Substitutions in a nanobody directed at a YcfA family protein

The nanobody covers a largely helical face of a bacterial YcfA family protein, where valines lie among charged and polar side chains, and reaches onto the adjoining strands and loops. All structures and binding effects described here, however plausible, are computed predictions and have not been measured. Residues are numbered sequentially along each chain, not by an antibody scheme.

Target sequence: MPKLKRLSGREVVVFCEQYDFKVSRQKGSHINLTRLASGNKQVVTIPNHKEIDRGTLHNIFKKLLSFISETELRKFFYTGN

Starting nanobody: QVQLVESGGALVQPGGSLRLSCAASGFIVRDNAMRWYRQAPGKEREWVATILDGPDIEAYEDSVKGRFTISRDDARNTVYLQMNSLKPEDTAVYYCAKKVSGPSGGTLYYSWGQGTQVTVSS

Predicted structure:
Amino acid sequence: MPKLKRLSGREVVVFCEQYDFKVSRQKGSHINLTRLASGNKQVVTIPNHKEIDRGTLHNIFKKLLSFISETELRKFFYTGN
Amino acid sequence: QVQLVESGGALVQPGGSLRLSCAASGFIVRDNAMRWYRQAPGKEREWVATILDGPDIEAYEDSVKGRFTISRDDARNTVYLQMNSLKPEDTAVYYCAKKVSGPSGGTLYYSWGQGTQVTVSS
């Protein structure tokens, strides 16, 4: 059964950068990522923690479903199977 | 034209160290996120490390954390992968990669080098 991976904030940030999200602000323990796609500004906030809380990580996954294909997101966020 | 040339791969004993280099041309390394991937025989190519173009943010695959370090030398337009405490499971062809522009939410495409062979064996 696929399980949500244990991911750091840095791992999520470098993943999102592949989809043209750029760091627009780093404020305290949070990193803001911004992308302009088809005239729309898209923003995602990532906690810069060594391990993101699992509930928070799941919410980030759900937010990114609006911007990145589920296939690609599941490859990154979930274990195989 | 984008070109990436990896070098520094060798045969080493377990516990050894290597530094891989990726010489880039056709673009400025400082302005791009740069990545290392590796591919062991019979396996899919897998991500190893990334260094971002703006902030000093690096990330590593779990099995290499604490042993590998990605870095760059902007003056030489070159990316490095310092590999310490090498293990037999690190045996693979190592590739330097740069993302190519493509669909913003789908399949990712990369420019790759030829790769450099790292073999960790006693």

In the starting model, binder Trp47, Thr50, Leu52 and Ala59 surround target Val14. Binder Arg35 in CDR1 forms a salt bridge with target Glu17, and Lys99 in CDR3 forms one with target Asp20. The rest of CDR3 runs past target Gln18 and Tyr19 to Ser69. Each step makes substitutions in the reference, the best nanobody so far, and is judged against it.

The first step, Gly102Ser + Ser104Gln + Thr107Pro + Leu108Pro in CDR3, ranks better and becomes the reference. Pro107 rests against target Glu72, which threonine only grazed, and Pro108 retains contact with target Tyr19. Ser102 and Gln104 make only light contacts, and binder Gly106 loses a hydrogen bond, but Lys99 gains a salt bridge to target Glu17 and a hydrogen bond to its backbone. The prolines may stiffen the loop in a useful shape, although no substitution is tested alone.

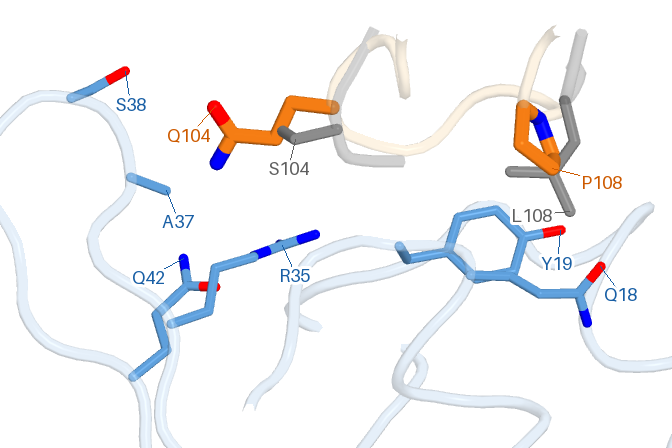
Ser104Gln and Leu108Pro near target Gln18, Tyr19, Arg35 and Ala37, with old side chains gray, new ones orange and target residues blue. Dashes in these pictures mark polar contacts in a single prediction; the text follows the consensus of the predictions, so the two can differ.

With Ile28Thr + Lys99Arg + Gln104Ser + Tyr110Phe, predicted affinity is about the same, and the reference stands. Arg99 reproduces the salt bridges to target Glu17 and Asp20, though its charge lies near target Lys22. Phe110 lacks the hydroxyl that bonded to target Gln18, while binder positions 28 and 104 have little or no contact to lose.

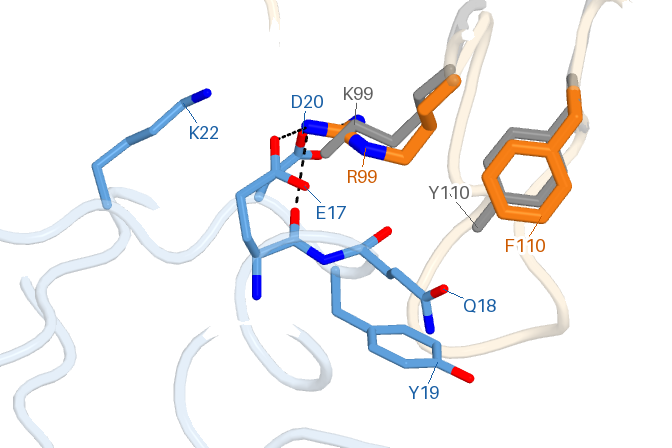
Lys99Arg and Tyr110Phe beside target Glu17, Gln18, Asp20 and Lys22.

Glu58Asp + Gly105Asn + Pro107Asn + Pro108Gln is predicted to weaken binding and is dropped. In CDR2, Asp58 preserves a salt bridge to target Arg10, so the cost probably arises in CDR3. There position 105 loses its backbone hydrogen bonds to target Ser69, and the polar replacements for the prolines give up the packing against target Glu72 and Tyr19.

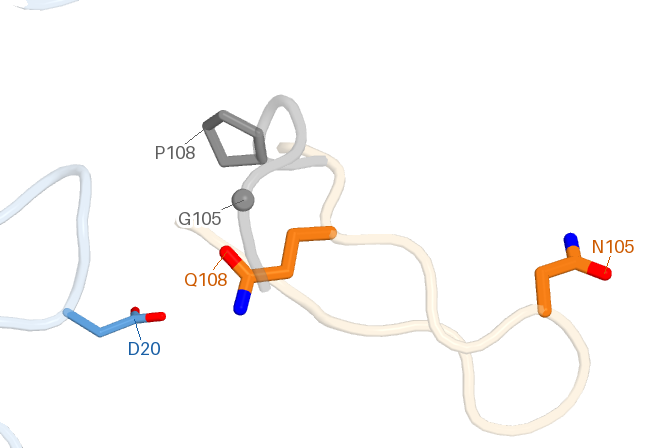
Gly105Asn and Pro108Gln with target Asp20, the old binder laid onto the new pose.

Predicted affinity rises with Gly54Asn + Glu58Ile, and both CDR2 substitutions are carried forward. Position 54 has no lasting contact before or after, and Ile58 trades the salt bridge with target Arg10 for a faint touch. Binder Pro55 leaves target Val23, while binder Asp53 no longer sits near target Glu17. Relief of that repulsion may help, but the contacts do not clearly explain the gain.

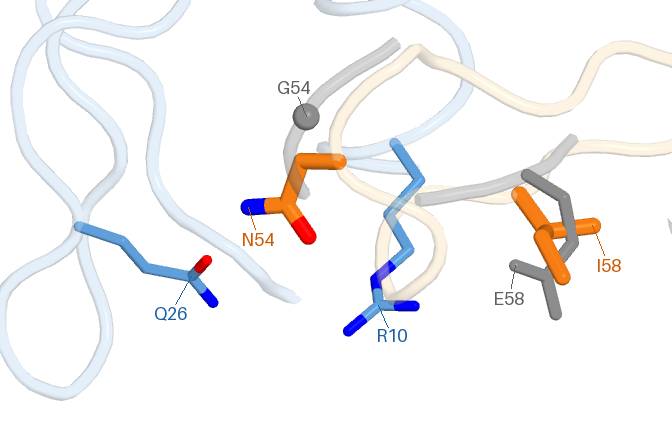
Glu58Ile and Gly54Asn with target Arg10 and Gln26.

Ile58Tyr + Lys99Asn + Gly105Trp + Pro107Leu ranks far worse and is discarded. Tyr58 adds a hydrogen bond to target Arg10, and Leu107 still meets target Glu72. However, the short, neutral Asn99 cannot form salt bridges with target Glu17 and Asp20, and Trp105 lies against target Phe67 without the bonds to Ser69. These polar losses appear to outweigh the new contacts.

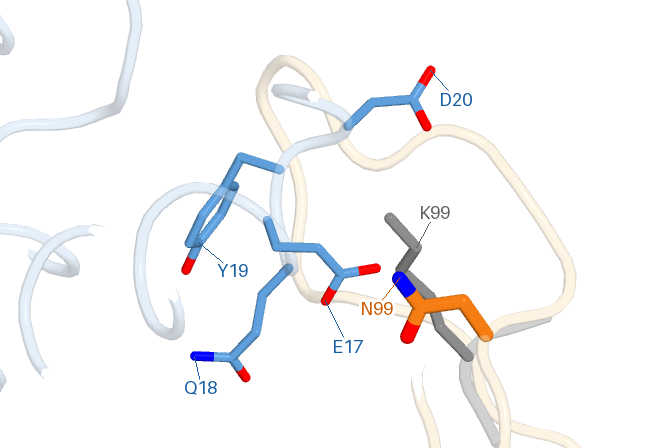
Lys99Asn beside target Glu17, Gln18, Tyr19 and Asp20.

The variant Lys99Leu + Ser102His + Gln104Leu + Pro107Arg is expected to be a much weaker binder and is not kept. It cannot be placed reliably on the target, so its contacts are unknown. Leucine removes the charge that faced target Glu17 and Asp20, and the step also replaces Ser102, which in the reference bonds to the backbone of target Gln18.

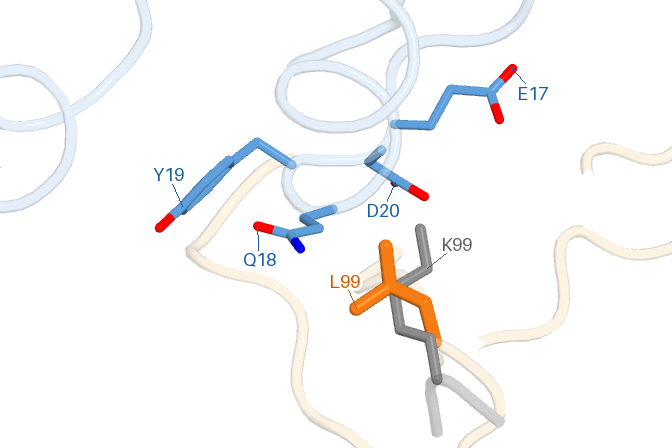
Lys99Leu with target residues Glu17 to Asp20.

After Gly105Trp + Pro108Leu, predicted affinity falls sharply, leaving the reference unchanged. Trp105 loses the bonds to target Ser69 and settles on target Tyr19, which Pro108 used to cover, while Leu108 makes no persistent contact. Binder Arg35 also loses contacts with target Val14 and Gln18, suggesting that the disturbance spreads beyond CDR3.

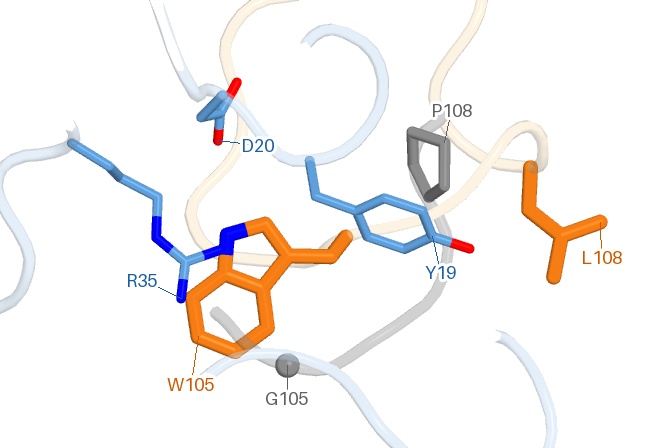
Gly105Trp and Pro108Leu near target Tyr19, Asp20 and Arg35, the old binder laid onto the new pose.

Predicted affinity is far lower for Ile57Phe + Lys99Val, and the pair is set aside. Phe57 extends CDR2 packing from target Val23 to Val13 and Ile31, a reasonable setting for an aromatic ring. Val99, however, forfeits the salt bridges to target Glu17 and Asp20, and CDR3 loosens at target Ser69 and Glu72. The missing lysine is the likelier cause.

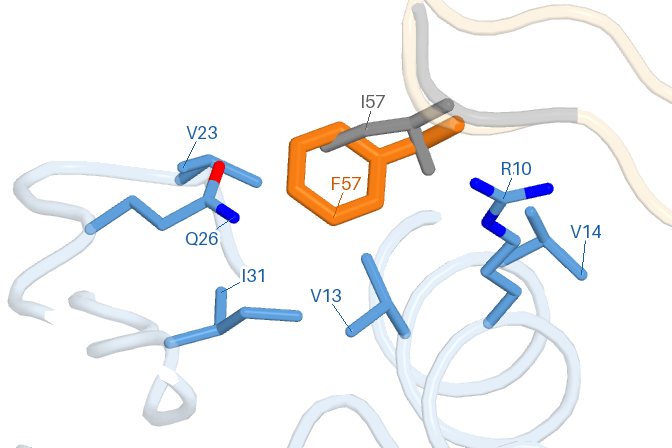
Ile57Phe among target Val13, Val14, Val23 and Ile31.

Pro103Ser + Gly105Ser is predicted to strengthen binding and gives the new reference. Position 103 stays clear of the target, and Ser105 makes the same backbone bonds to target Ser69 as glycine did. The visible change lies between them: Gln104 now packs against and hydrogen-bonds to target Asp20, and its backbone bonds to target Arg35. The serines may act indirectly, reshaping the loop so that their neighbor can engage.

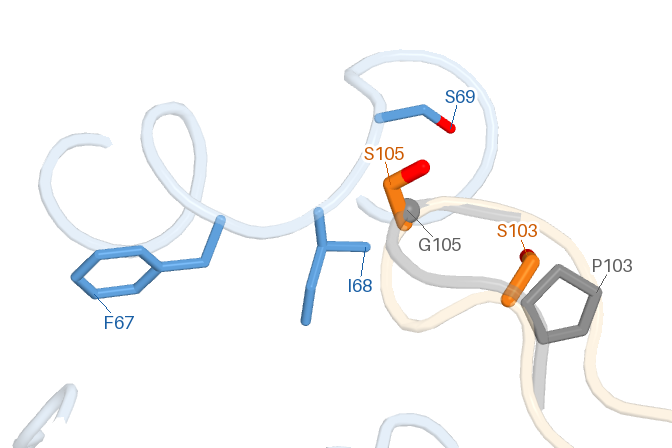
Gly105Ser and Pro103Ser with target Phe67, Ile68 and Ser69.

Ala33Gly + Ser102Gly ranks far worse, and neither is retained. Without its methyl group, CDR1 position 33 scarcely reaches target Glu17, and Gly102 has no hydroxyl to offer the backbone of target Gln18. Binder Lys99 also loses its bonds to target Glu17, so one or both small side chains may help organize this region.

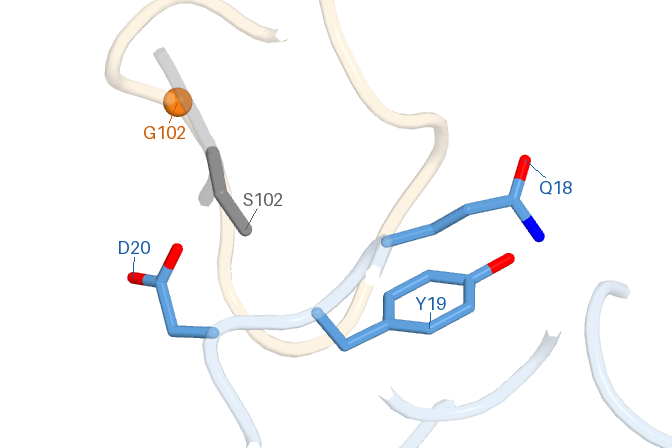
Ser102Gly beside target Gln18, Tyr19 and Asp20.

With Leu52Tyr + Ile57Asn + Ser105Tyr + Pro107Asn, predicted affinity falls steeply, and the reference holds. No dependable binding mode emerges. In the reference, Leu52 lies against target Val14 and Glu17, and Ile57 against target Val13. A larger ring and a polar amide may fit these valines poorly, though the CDR3 substitutions could matter as much.

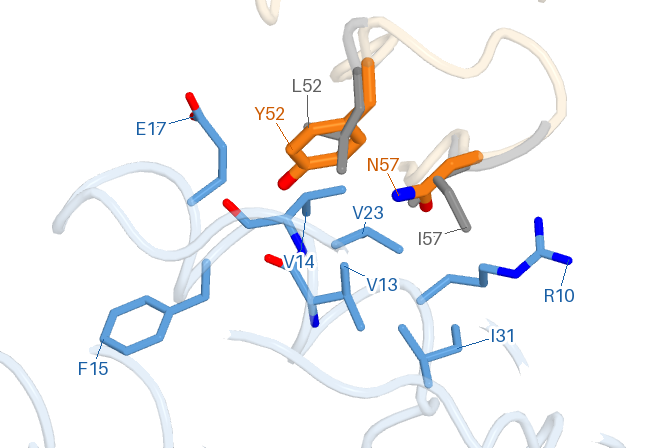
Leu52Tyr and Ile57Asn near target Val13, Val14 and Glu17, the variant laid onto the earlier design's pose.

Arg35His + Ile58Gln + Gln104Ile + Gly106Trp is predicted to weaken binding greatly and is rejected. The arrangement of this complex is also uncertain. Histidine is shorter than arginine and mostly neutral, so it is unlikely to sustain the salt bridge to target Glu17, and isoleucine cannot supply the side-chain hydrogen bond of Gln104 to target Asp20.

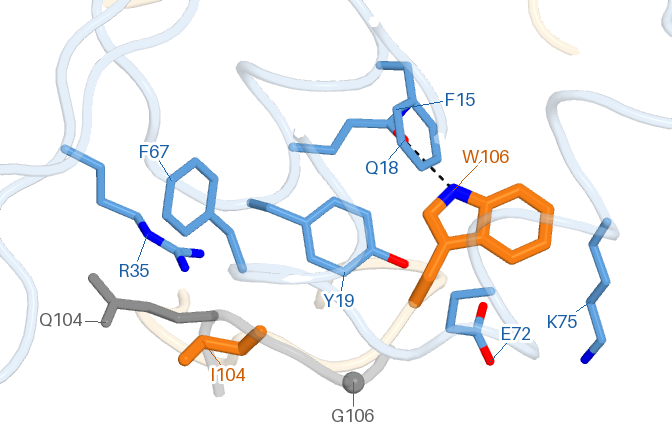
Gln104Ile and Gly106Trp with target Tyr19, Arg35, Phe67 and Glu72.

For Ile58Glu + Gln104Ser + Ser105Gly + Pro108Ile, predicted affinity is much lower, and the reference stays. Ile108 preserves the packing on target Gln18 and Tyr19, and the Glu58 backbone bonds to target Arg10. Yet Ser104 loses the glutamine's network around target Asp20, and binder Asp53 again approaches target Glu17. Gly105 lacks the bonds to target Ser69 that glycine made earlier, which suggests that they depend on the surrounding loop.

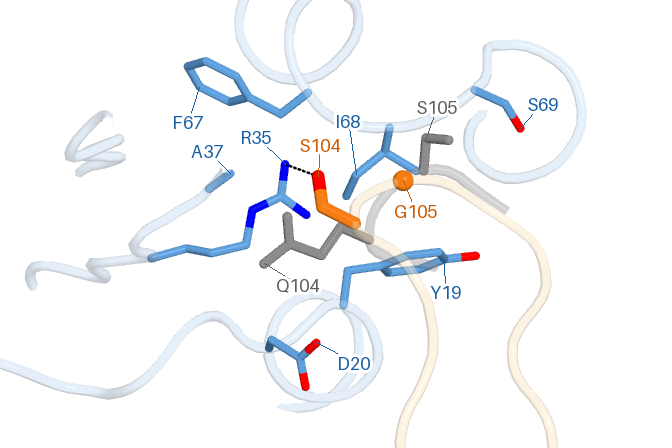
Gln104Ser and Ser105Gly near target Asp20, Arg35, Phe67 and Ser69.

A far weaker binder is expected from Asp53Tyr + Ile58Lys + Lys99Arg + Gln104Ser, which is not adopted. Tyr53 gains contacts with target Lys22 and Val23, and Arg99 keeps the salt bridges. Against this, Ser104 gives up target Asp20, binder Ile57 leaves target Val13, and binder Ser102 releases target Gln18. Lys58 and Arg99 also lie near positive target residues, Arg10 and Lys22 respectively. Arg99 was tolerated earlier, so it is probably not the sole cause.

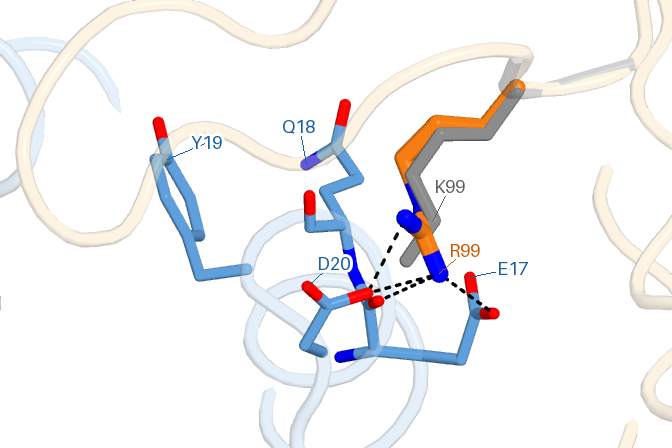
Lys99Arg beside target Glu17, Gln18, Tyr19 and Asp20.

Lys99Asp + Ser105Ile ranks far worse and is dropped. The model finds no convincing placement for this variant. Aspartate would face target Glu17 and Asp20, plausibly turning attraction into repulsion. The branched Ile105 might also strain the backbone that pairs with target Ser69.

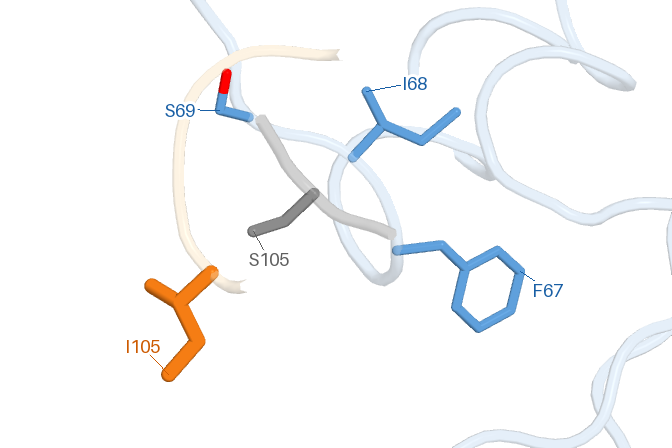
Ser105Ile near target Phe67, Ile68 and Ser69, the variant laid onto the earlier design's pose.

Predicted affinity falls a long way with Asp56Leu + Ile58Thr + Ser102Asp + Tyr110Ala, so the reference is unchanged. Thr58 gains hydrogen bonds to target Arg10 as position 56 loses its own. Asp102 replaces the bond to target Gln18 with a negative charge near target Asp20, and Ala110 no longer reaches target Gln18. Repulsion and lost hydrogen bonds together offer a likely explanation.

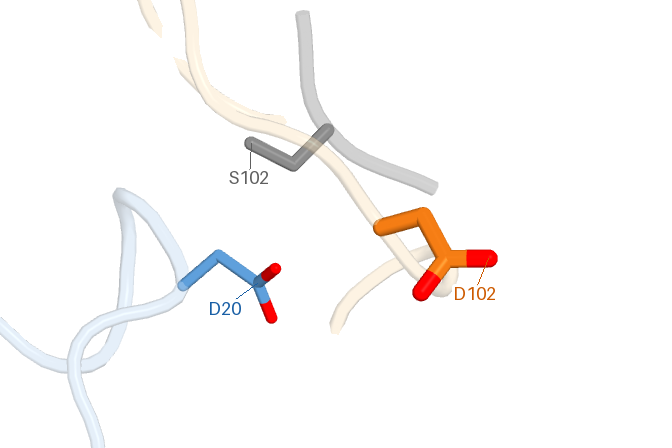
Ser102Asp with target Asp20, the old binder laid onto the new pose.

Leu52Tyr + Ser102Trp is predicted to weaken binding severely and is discarded. With no trustworthy model of the complex, the reason can only be inferred. Both substitutions add bulk where smaller side chains already meet the target, at its Val14 and Gln18 respectively, so crowding is possible at either site.

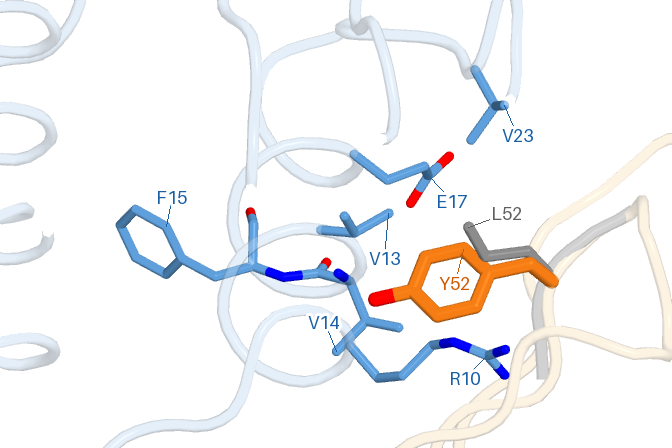
Leu52Tyr near target Val13, Val14 and Glu17, the variant laid onto the earlier design's pose.

Ile58Leu + Ser105Arg leaves predicted affinity essentially unchanged and does not displace the reference. Leu58 remains at the fringe of the interface. Arg105 keeps the backbone bonds to target Ser69, lies along target Phe67 and bonds to the backbone of target Ser66, while binder Gln104 loses its hydrogen bond to target Asp20. Gains and losses may cancel, and a long, flexible side chain apparently fits here.

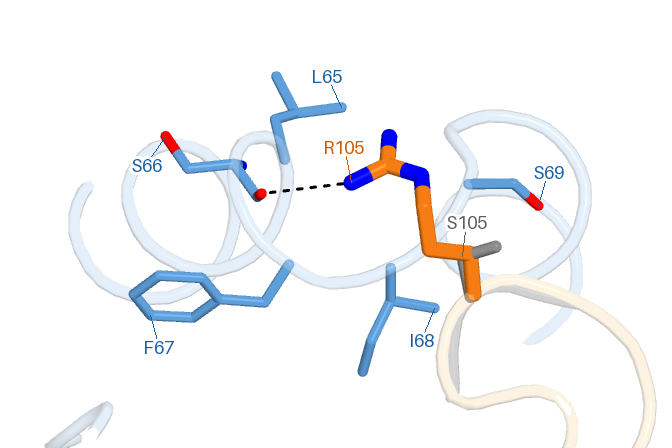
Ser105Arg beside target Ser66, Phe67, Ile68 and Ser69.

Leu52Phe + Ile58Lys + Gln104Ser + Ser105Tyr ranks far worse and is not carried forward. Its position on the target is unresolved. Phenylalanine lacks a hydroxyl, so if position 52 contributes, ring bulk is a likelier problem than polarity. Shortening Gln104 and placing a ring opposite target Ser69 are other possible causes.

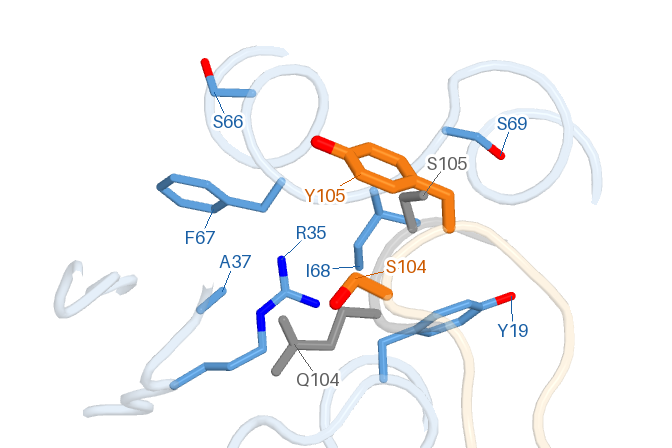
Gln104Ser and Ser105Tyr with target Tyr19, Arg35, Phe67 and Ser69.

The best design overall carries Gly54Asn + Glu58Ile + Gly102Ser + Pro103Ser + Ser104Gln + Gly105Ser + Thr107Pro + Leu108Pro. Its predicted affinity is far higher than that of the starting nanobody, and its interface is modelled with confidence.

Final nanobody: QVQLVESGGALVQPGGSLRLSCAASGFIVRDNAMRWYRQAPGKEREWVATILDNPDIIAYEDSVKGRFTISRDDARNTVYLQMNSLKPEDTAVYYCAKKVSSSQSGPPYYSWGQGTQVTVSS

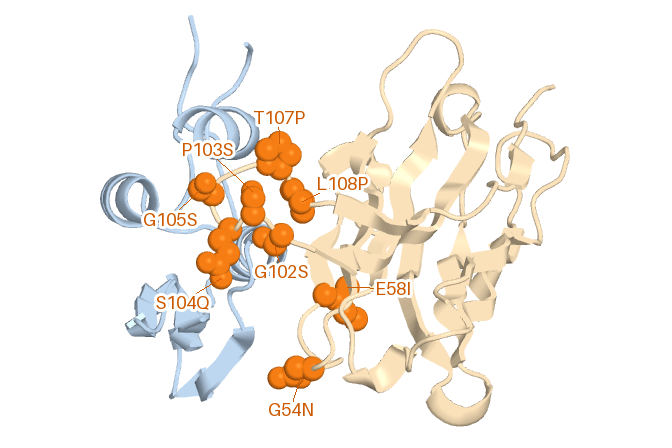
The whole final complex, with the target pale blue, the binder pale orange and side chains that differ from the start as orange spheres.

The predictions favor a binder that meets target Glu17 and Asp20 with positive charge, supplied here by binder Arg35 and Lys99. Arginine can make the same salt bridges at position 99, whereas every variant with a neutral or acidic residue there ranks far worse. Over target Val13 and Val14, they favor aliphatic side chains at binder positions 52 and 57, supported by Trp47, Thr50 and Ala59. A salt bridge from position 58 to target Arg10 appears dispensable.

In CDR3, the favored pattern has Ser102 and Tyr110 hydrogen-bonding to target Gln18, Gln104 reaching target Asp20 and Arg35, and prolines 107 and 108 against target Glu72 and Tyr19. Binder position 105 should keep its backbone paired with target Ser69, as serine, glycine and arginine each can. The predictions disfavor designs with aromatic rings at binder positions 52 or 105, or with bulk or negative charge at 102. Because the substitutions come in groups, these preferences are inferences, but new contacts repeatedly fail to make up for a disrupted polar network around target Glu17, Gln18, Asp20 and Ser69.